Scientist: What surface does this nanobody cover on its target, a Glc-family PTS system IIA component from Bacillota?

Colleague: A largely hydrophobic patch of strands, loops and a little helix, with polar residues alongside. All the structures and binding outcomes here are computed, and none is measured.

Scientist: The target sequence is: MLKIFKRTKEDEVYSPVAGTCIKIEDVKDQMFANKLLGDGIAILPSKETIYAPIDGQLIMLANTKHAFGIKNKRGLEILVHVGLDSVKLKGKGFTVYKELHEHVRKGEAILSFDQALFEQEQIDMTVLIIITSKSVITHKTYGQVSSAHNIMKIAL

The starting nanobody, numbered sequentially rather than by an antibody scheme, is: QVKLQESGGGLVQPGESLTLSCAVSVRLSILRGMGWYRQAPGKQREMVASILHTGNTNYLDSVKGRFTVSRDNTKNTVKLQMNSLKPEDTAIYYCNAFELTDFEPKGYWGQGTQVTVSS

Backbone model:
Amino acid sequence: MLKIFKRTKEDEVYSPVAGTCIKIEDVKDQMFANKLLGDGIAILPSKETIYAPIDGQLIMLANTKHAFGIKNKRGLEILVHVGLDSVKLKGKGFTVYKELHEHVRKGEAILSFDQALFEQEQIDMTVLIIITSKSVITHKTYGQVSSAHNIMKIAL
Amino acid sequence: QVKLQESGGGLVQPGESLTLSCAVSVRLSILRGMGWYRQAPGKQREMVASILHTGNTNYLDSVKGRFTVSRDNTKNTVKLQMNSLKPEDTAIYYCNAFELTDFEPKGYWGQGTQVTVSS
């Protein structure tokens, strides 16, 4: 082999939902936009089902069902936060298909939300995908995505 | 109840340095993030620098390369080293921290410390 292109091992993060991927800085909530919870990306969803963005264990599941955390075996932790101020619905309109501590594969359904109810309640349904472990985001993808698209690459 | 107390503000000349310090009443390990905001008269409060529990930092573009945020977990302090100060850095500087409860942030603020860079 004349040249070895051994890259630093990177984790791939897949979109948890179909929609439009935007910069986290453009989210209307300043806590997220200023990266106070971490760096990441946001999605304006076009579908109602939220899928696992990586293989891993559900290490966090909000009591109000609007957010969950997944950790893979390399130590990558991801927070998926569904909607802005959606906690005020107190779980109404969410359906959860997984249990805390369950191991999941990327692309498995984790939860869904009732878009019609959220529109009626005027909830901004922006989905936040935030890296909460010690890491560097090496690539971000913006624009139209499906739940199968790679949206971020992470160096641990 | 998390309490934050800033110190180290004052009056300086352009090009000089200051170090702000923030004493935190709890162990820093329970906080998801910490940092510094500033507010000049008649302007909105803006984030200046932040440091997450992971050690990752973020800075306002106009202060990159001049300001450095750091923390000392043994002393429960967060610091802002401000170098090459300019008149436009004049503001009240606030220490900020937050924790997560059920994935919702709960924020805490200090009383603020005045930094004045003479024009």

In the binder's CDR3, Asp102 touches target Ala62 and hydrogen-bonds to the Asn63 backbone, while Pro105 rests on target Met31. Does mutating Asp102 to Tyr and Pro105 to Ala strengthen predicted binding?

Colleague: No, predicted binding weakens, and the starting design remains the parent sequence. The mutant has no reliable pose. Losing a hydrogen bond or proline's rigidity could matter, but the effects can't be separated.

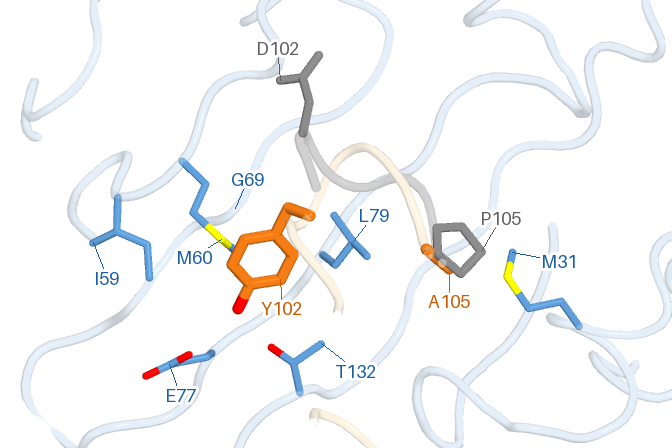
Asp102 to Tyr and Pro105 to Ala, overlaid on the parent's pose near target Met31, Met60 and Leu79, with old side chains gray, new ones orange and target residues blue. These views use one predicted model apiece and draw its polar contacts as dashes; the text goes by what most predictions agree on, which may be fewer bonds.

Scientist: Leu100 in CDR3 lies against target Leu37. Does Leu100 to Tyr hurt binding?

Colleague: No, it is predicted to help, and it joins the parent sequence. Tyr100 reaches target Leu79 as well as Leu37, so the larger ring probably covers more hydrophobic surface. Binder Arg32 gains contact with target Leu37, and binder Phe103 with target Phe68, although binder Asp102 loses its contacts.

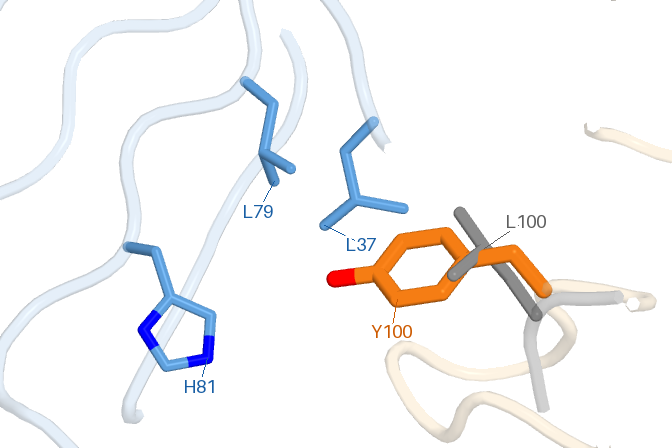
Leu100 to Tyr, with target Leu37, Leu79 and His81.

Scientist: Phe98 in CDR3 touches target Leu36 and Leu37. Estimate whether Phe98 to Val, with Pro105 to Ser beside target Met31, improves, impairs or maintains binding.

Colleague: It likely impairs binding, so neither is kept. Ser105 still meets Met31, but Val98 touches only Leu36. Valine may be too short to span both leucines, though this pair doesn't isolate that.

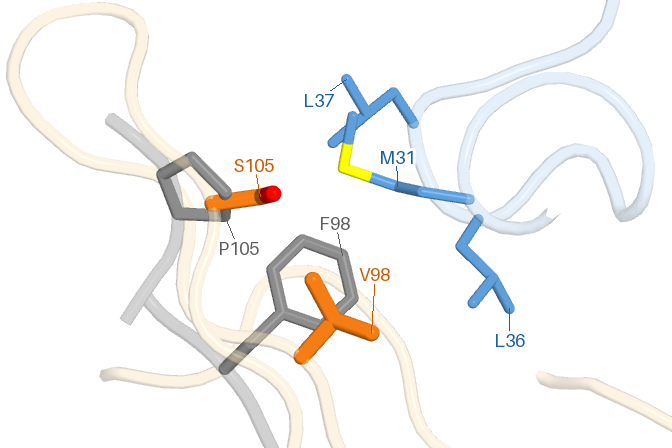
Phe98 to Val and Pro105 to Ser, with target Met31, Leu36 and Leu37.

Scientist: Phe103 in CDR3 sits among target Met60, Leu61, Ala62, Ala67, Phe68 and Leu79. Does Phe103 to His give stronger binding than the parent sequence?

Colleague: No, predicted binding weakens greatly, and Phe103 stays. The mutant can't be placed with confidence. That nonpolar pocket presumably offers little to a smaller, polar ring that needs hydrogen-bond partners.

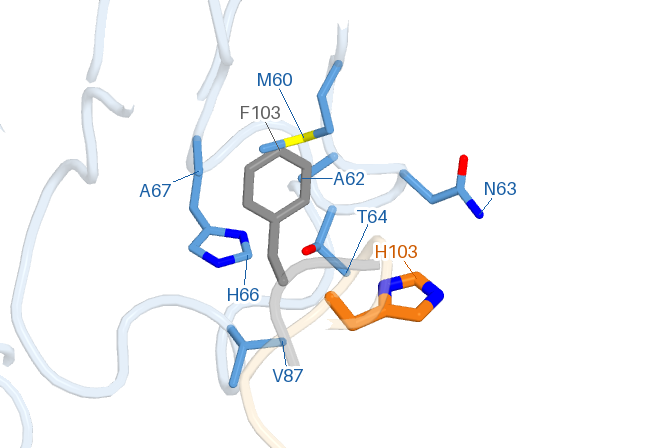
Phe103 to His, with target Met60, Ala62, His66 and Ala67.

Scientist: Leu52 in CDR2 leans on target Leu36. Does Leu52 to Phe hurt?

Colleague: Yes, it hurts predicted binding badly and is dropped. The pose is uncertain, but since both side chains are hydrophobic, I suspect the rigid ring is too bulky here.

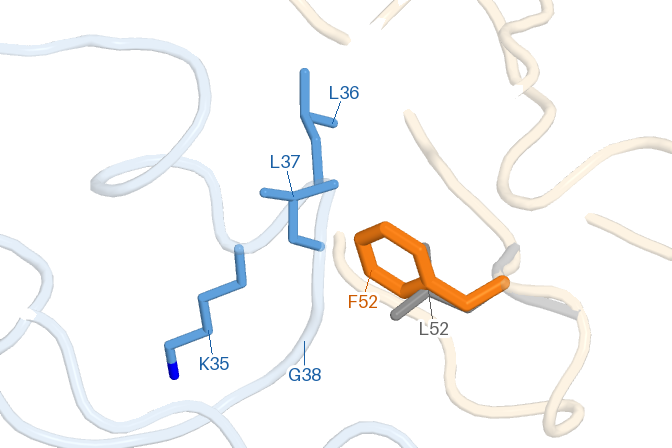
Leu52 to Phe, overlaid on the parent's pose near target Lys35, Leu36 and Leu37.

Scientist: Binder Tyr100 spans target Leu37 and Leu79. Would Tyr100 to Met improve, impair or maintain binding?

Colleague: It likely impairs it severely, so tyrosine stays. No dependable pose emerges. With leucine and methionine both faring worse, the site seems to prefer a broad aromatic ring to a hydrophobic chain.

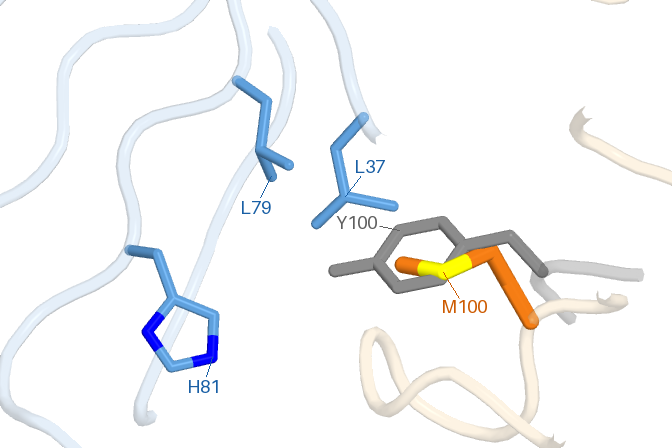
Tyr100 to Met, with target Leu37, Leu79 and His81.

Scientist: Gly33 in CDR1 has no consistent target contact. Does Gly33 to Ser strengthen binding?

Colleague: Yes, stronger binding is predicted, and this becomes the parent sequence. Ser33 only grazes target Leu36. Binder Asn56 gains a hydrogen bond to the target's Ser135 backbone and binder Phe98 reaches target Met31, while binder Arg32 loses a hydrogen bond to the target's Leu37 backbone. Serine may act indirectly, by making the loop less flexible.

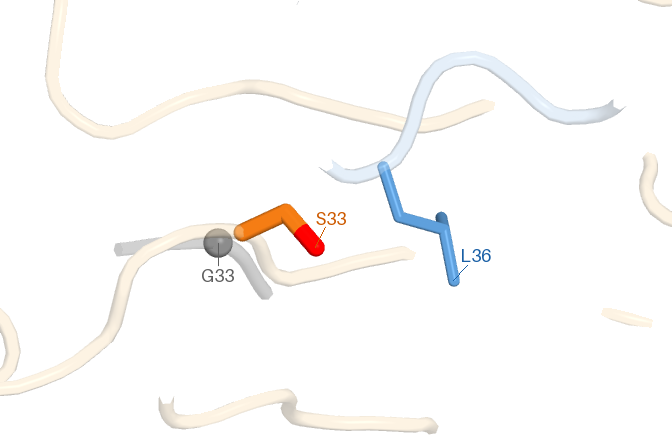
Gly33 to Ser, with target Leu36.

Scientist: Asn56 in CDR2 now has that bond to Ser135, while Thr101 and Gly107 in CDR3 lack steady contacts. Does combining Asn56 to Ile, Thr101 to Ile and Gly107 to Gln hurt?

Colleague: No, it helps in the prediction, and all three carry forward. Ile56 trades the hydrogen bond for faint contact with target Ser133, Lys134 and Ser135. Gln107 brushes target Leu36, and Ile101 finds no regular partner. Such light contacts don't explain the gain, and no single mutation can take the credit.

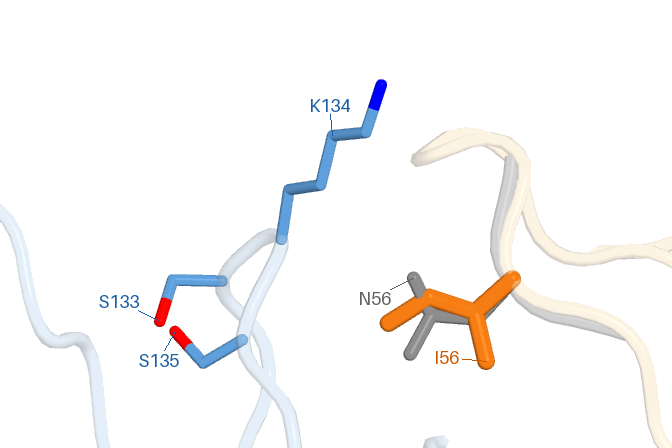
Asn56 to Ile, with target Ser133, Lys134 and Ser135.

Scientist: Binder Pro105 still rests on target Met31. What do you estimate for Pro105 to Ser alone?

Colleague: It likely maintains binding, and the parent sequence keeps proline. Ser105 only skims Met31, while binder Phe103 picks up contact with target Phe68. This tolerance points to Phe98 to Val as the trouble in the earlier pair, although the parent sequence has changed since.

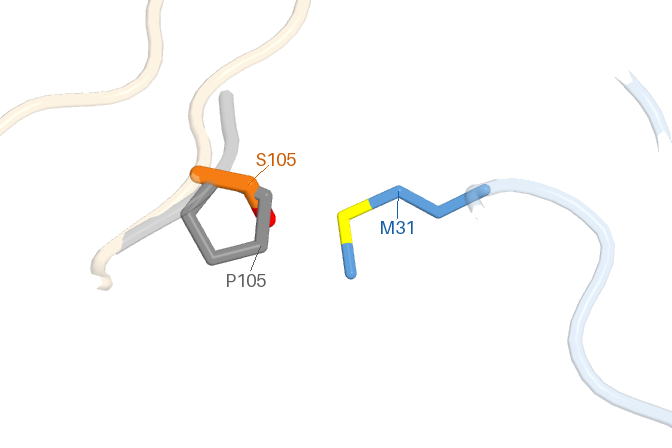
Pro105 to Ser, with target Met31.

Scientist: Leu31 in CDR1 has no steady contact, and His53 in CDR2 just reaches target Thr132. Do Leu31 to Phe and His53 to Asn bring stronger binding?

Colleague: Yes, modelled binding strengthens, and both are kept. Neither new residue consistently touches the target. However, binder Arg32 gains a hydrogen bond to the target's Thr132 backbone, binder Ser33 settles against target Leu36, and binder Tyr100 reaches target Met31. Binder Phe103 loses contact with target His66. The pair may help neighbouring residues seat better.

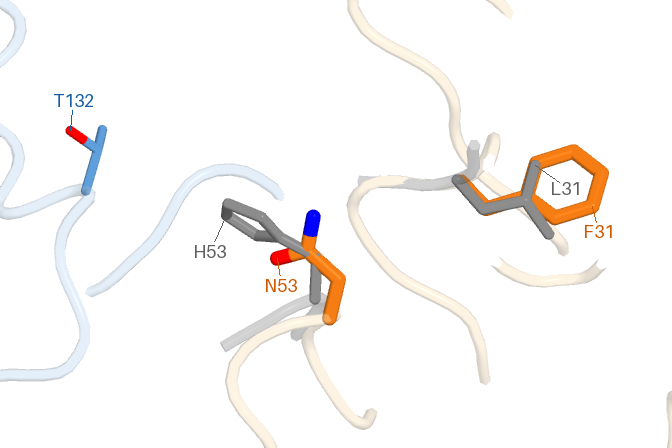
His53 to Asn and Leu31 to Phe, with target Thr132.

Scientist: In CDR2, Ser50 grazes target Asn34 and Asn58 lies against target Lys35. Binder Phe98 covers target Met31, Leu36 and Leu37. Do Ser50 to Asp, Asn58 to Leu and Phe98 to Trp together hurt?

Colleague: Yes, predicted binding suffers greatly, so none is kept. Asp50 presses against target Leu36, Leu58 keeps Lys35, and Trp98 loses Leu37. The binder's framework Met47 also loses target Asn34. A charge against leucine or an oversized ring could be responsible.

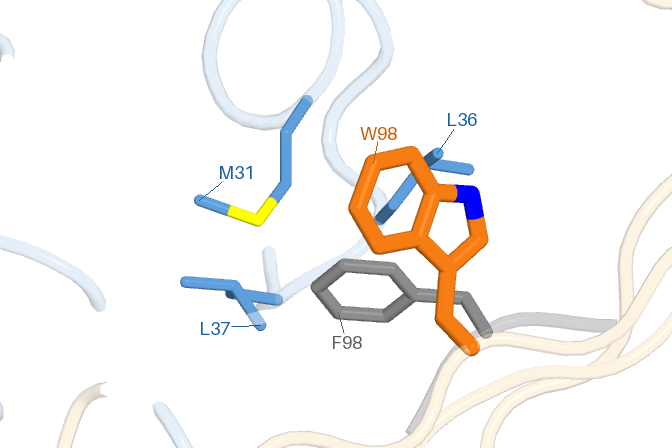
Phe98 to Trp, with target Met31, Leu36 and Leu37.

Scientist: In CDR2, Thr54 meets target Lys134, and Asn58 meets target Lys35. Would Thr54 to Ala with Asn58 to Thr improve, impair or maintain binding?

Colleague: It likely impairs it sharply, and the parent sequence stands. Ala54 hardly reaches Lys134, and Thr58 only brushes target Asn34 and Lys35. The shorter side chains seem to loosen both contacts, though either could dominate.

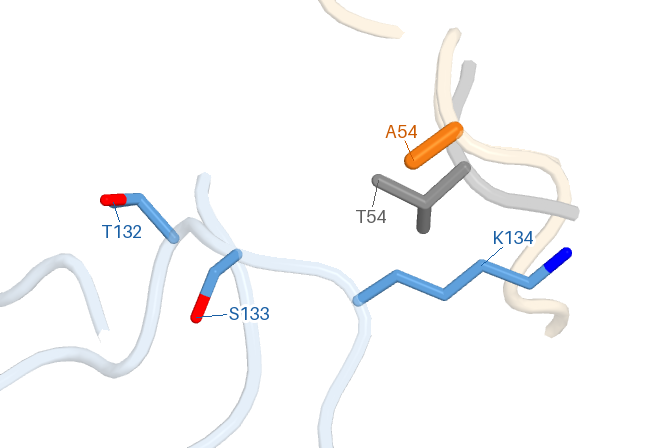
Thr54 to Ala, with target Thr132, Ser133 and Lys134.

Scientist: Besides binder Thr54 on target Lys134, binder Ile56 skims target Ser133 and Ser135, and binder Tyr100 covers target Met31, Leu37 and Leu79. Do Thr54 to Asn, Ile56 to Leu and Tyr100 to Arg strengthen binding?

Colleague: No, computed binding is far weaker, and all are dropped. There is no trustworthy pose. Putting charged arginine on a hydrophobic patch is a plausible cause, but the other mutations may contribute.

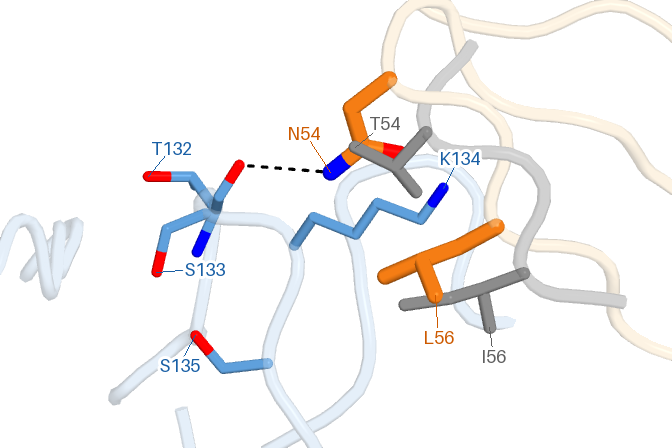
Thr54 to Asn and Ile56 to Leu, with target Ser133, Lys134 and Ser135.

Scientist: Does binder Thr54 to Ser alone, at that same contact with target Lys134, hurt?

Colleague: Yes, it is predicted to hurt, so threonine stays. Ser54 still touches Lys134, and binder Ser33 even gains a hydrogen bond to the target's Leu36 backbone. The contacts don't account for the loss; perhaps threonine's methyl group improves the fit or steadies the loop.

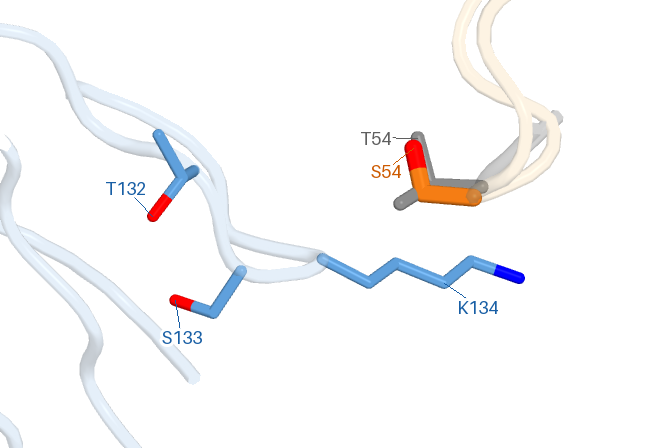
Thr54 to Ser, with target Thr132, Ser133 and Lys134.

Scientist: In CDR1, Arg32 lies against target Leu37 and Thr132 and hydrogen-bonds to both backbones, while Ser33 touches target Leu36. What is your estimate for Arg32 to Thr with Ser33 to Tyr?

Colleague: It likely impairs binding greatly, and neither is kept. Tyr33 still meets Leu36, but Thr32 merely grazes target Leu36 and Leu37, without the hydrogen bonds. Binder Met47 and Asn58 lose target Asn34 and Lys35, respectively. Threonine probably lacks the reach, and tyrosine's bulk may also displace the binder.

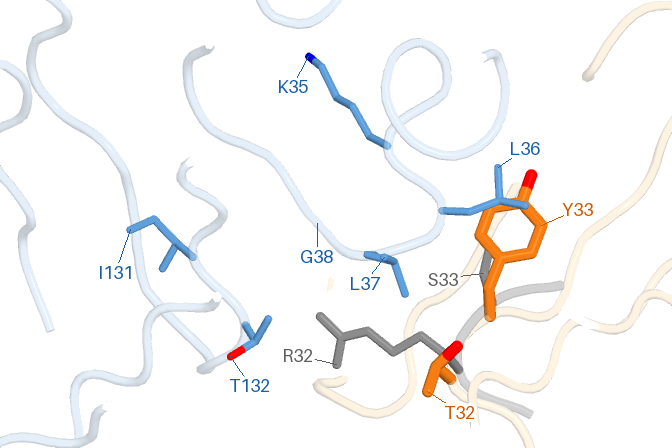
Arg32 to Thr and Ser33 to Tyr, with target Lys35, Leu36, Leu37 and Thr132.

Scientist: Which design comes out best overall?

Colleague: The one carrying Leu31 to Phe, Gly33 to Ser, His53 to Asn, Asn56 to Ile, Leu100 to Tyr, Thr101 to Ile and Gly107 to Gln. It is predicted to bind far better than the start, with a confidently modelled interface.

Its sequence is: QVKLQESGGGLVQPGESLTLSCAVSVRLSIFRSMGWYRQAPGKQREMVASILNTGITNYLDSVKGRFTVSRDNTKNTVKLQMNSLKPEDTAIYYCNAFEYIDFEPKQYWGQGTQVTVSS

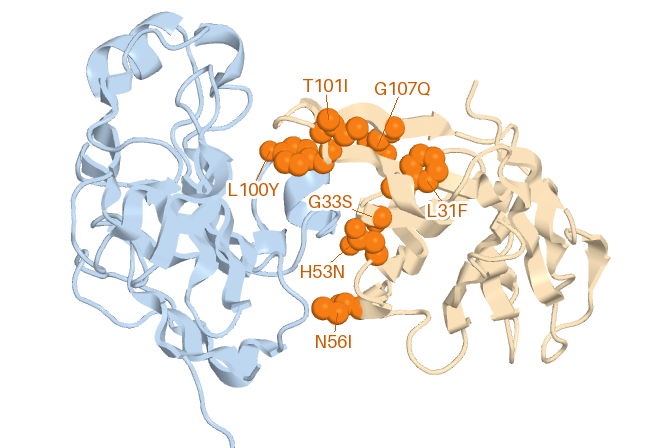
The final complex, with the target pale blue, the binder pale orange and side chains that differ from the start as orange spheres.

Scientist: So what does this target want from a binder?

Colleague: The predictions favor aromatic CDR3 residues on its hydrophobic patch: Phe103 in the pocket around target Met60 and Ala67, Tyr100 across target Met31, Leu37 and Leu79, and probably Phe98 over target Met31, Leu36 and Leu37. Around them, they favor a small Ser33 against target Leu36 and Thr54 against target Lys134. Combined mutants also suggest keeping the long Arg32 for its hydrogen bonds to the target backbone, and Asn58 against target Lys35. Binder position 105 tolerates proline or serine.

In the binder, the predictions argue against histidine at 103, nonaromatic side chains at 100, phenylalanine's bulk at 52 and trimming the threonine at 54. Less certainly, they discourage resizing Phe98 or putting a charge against target Leu36.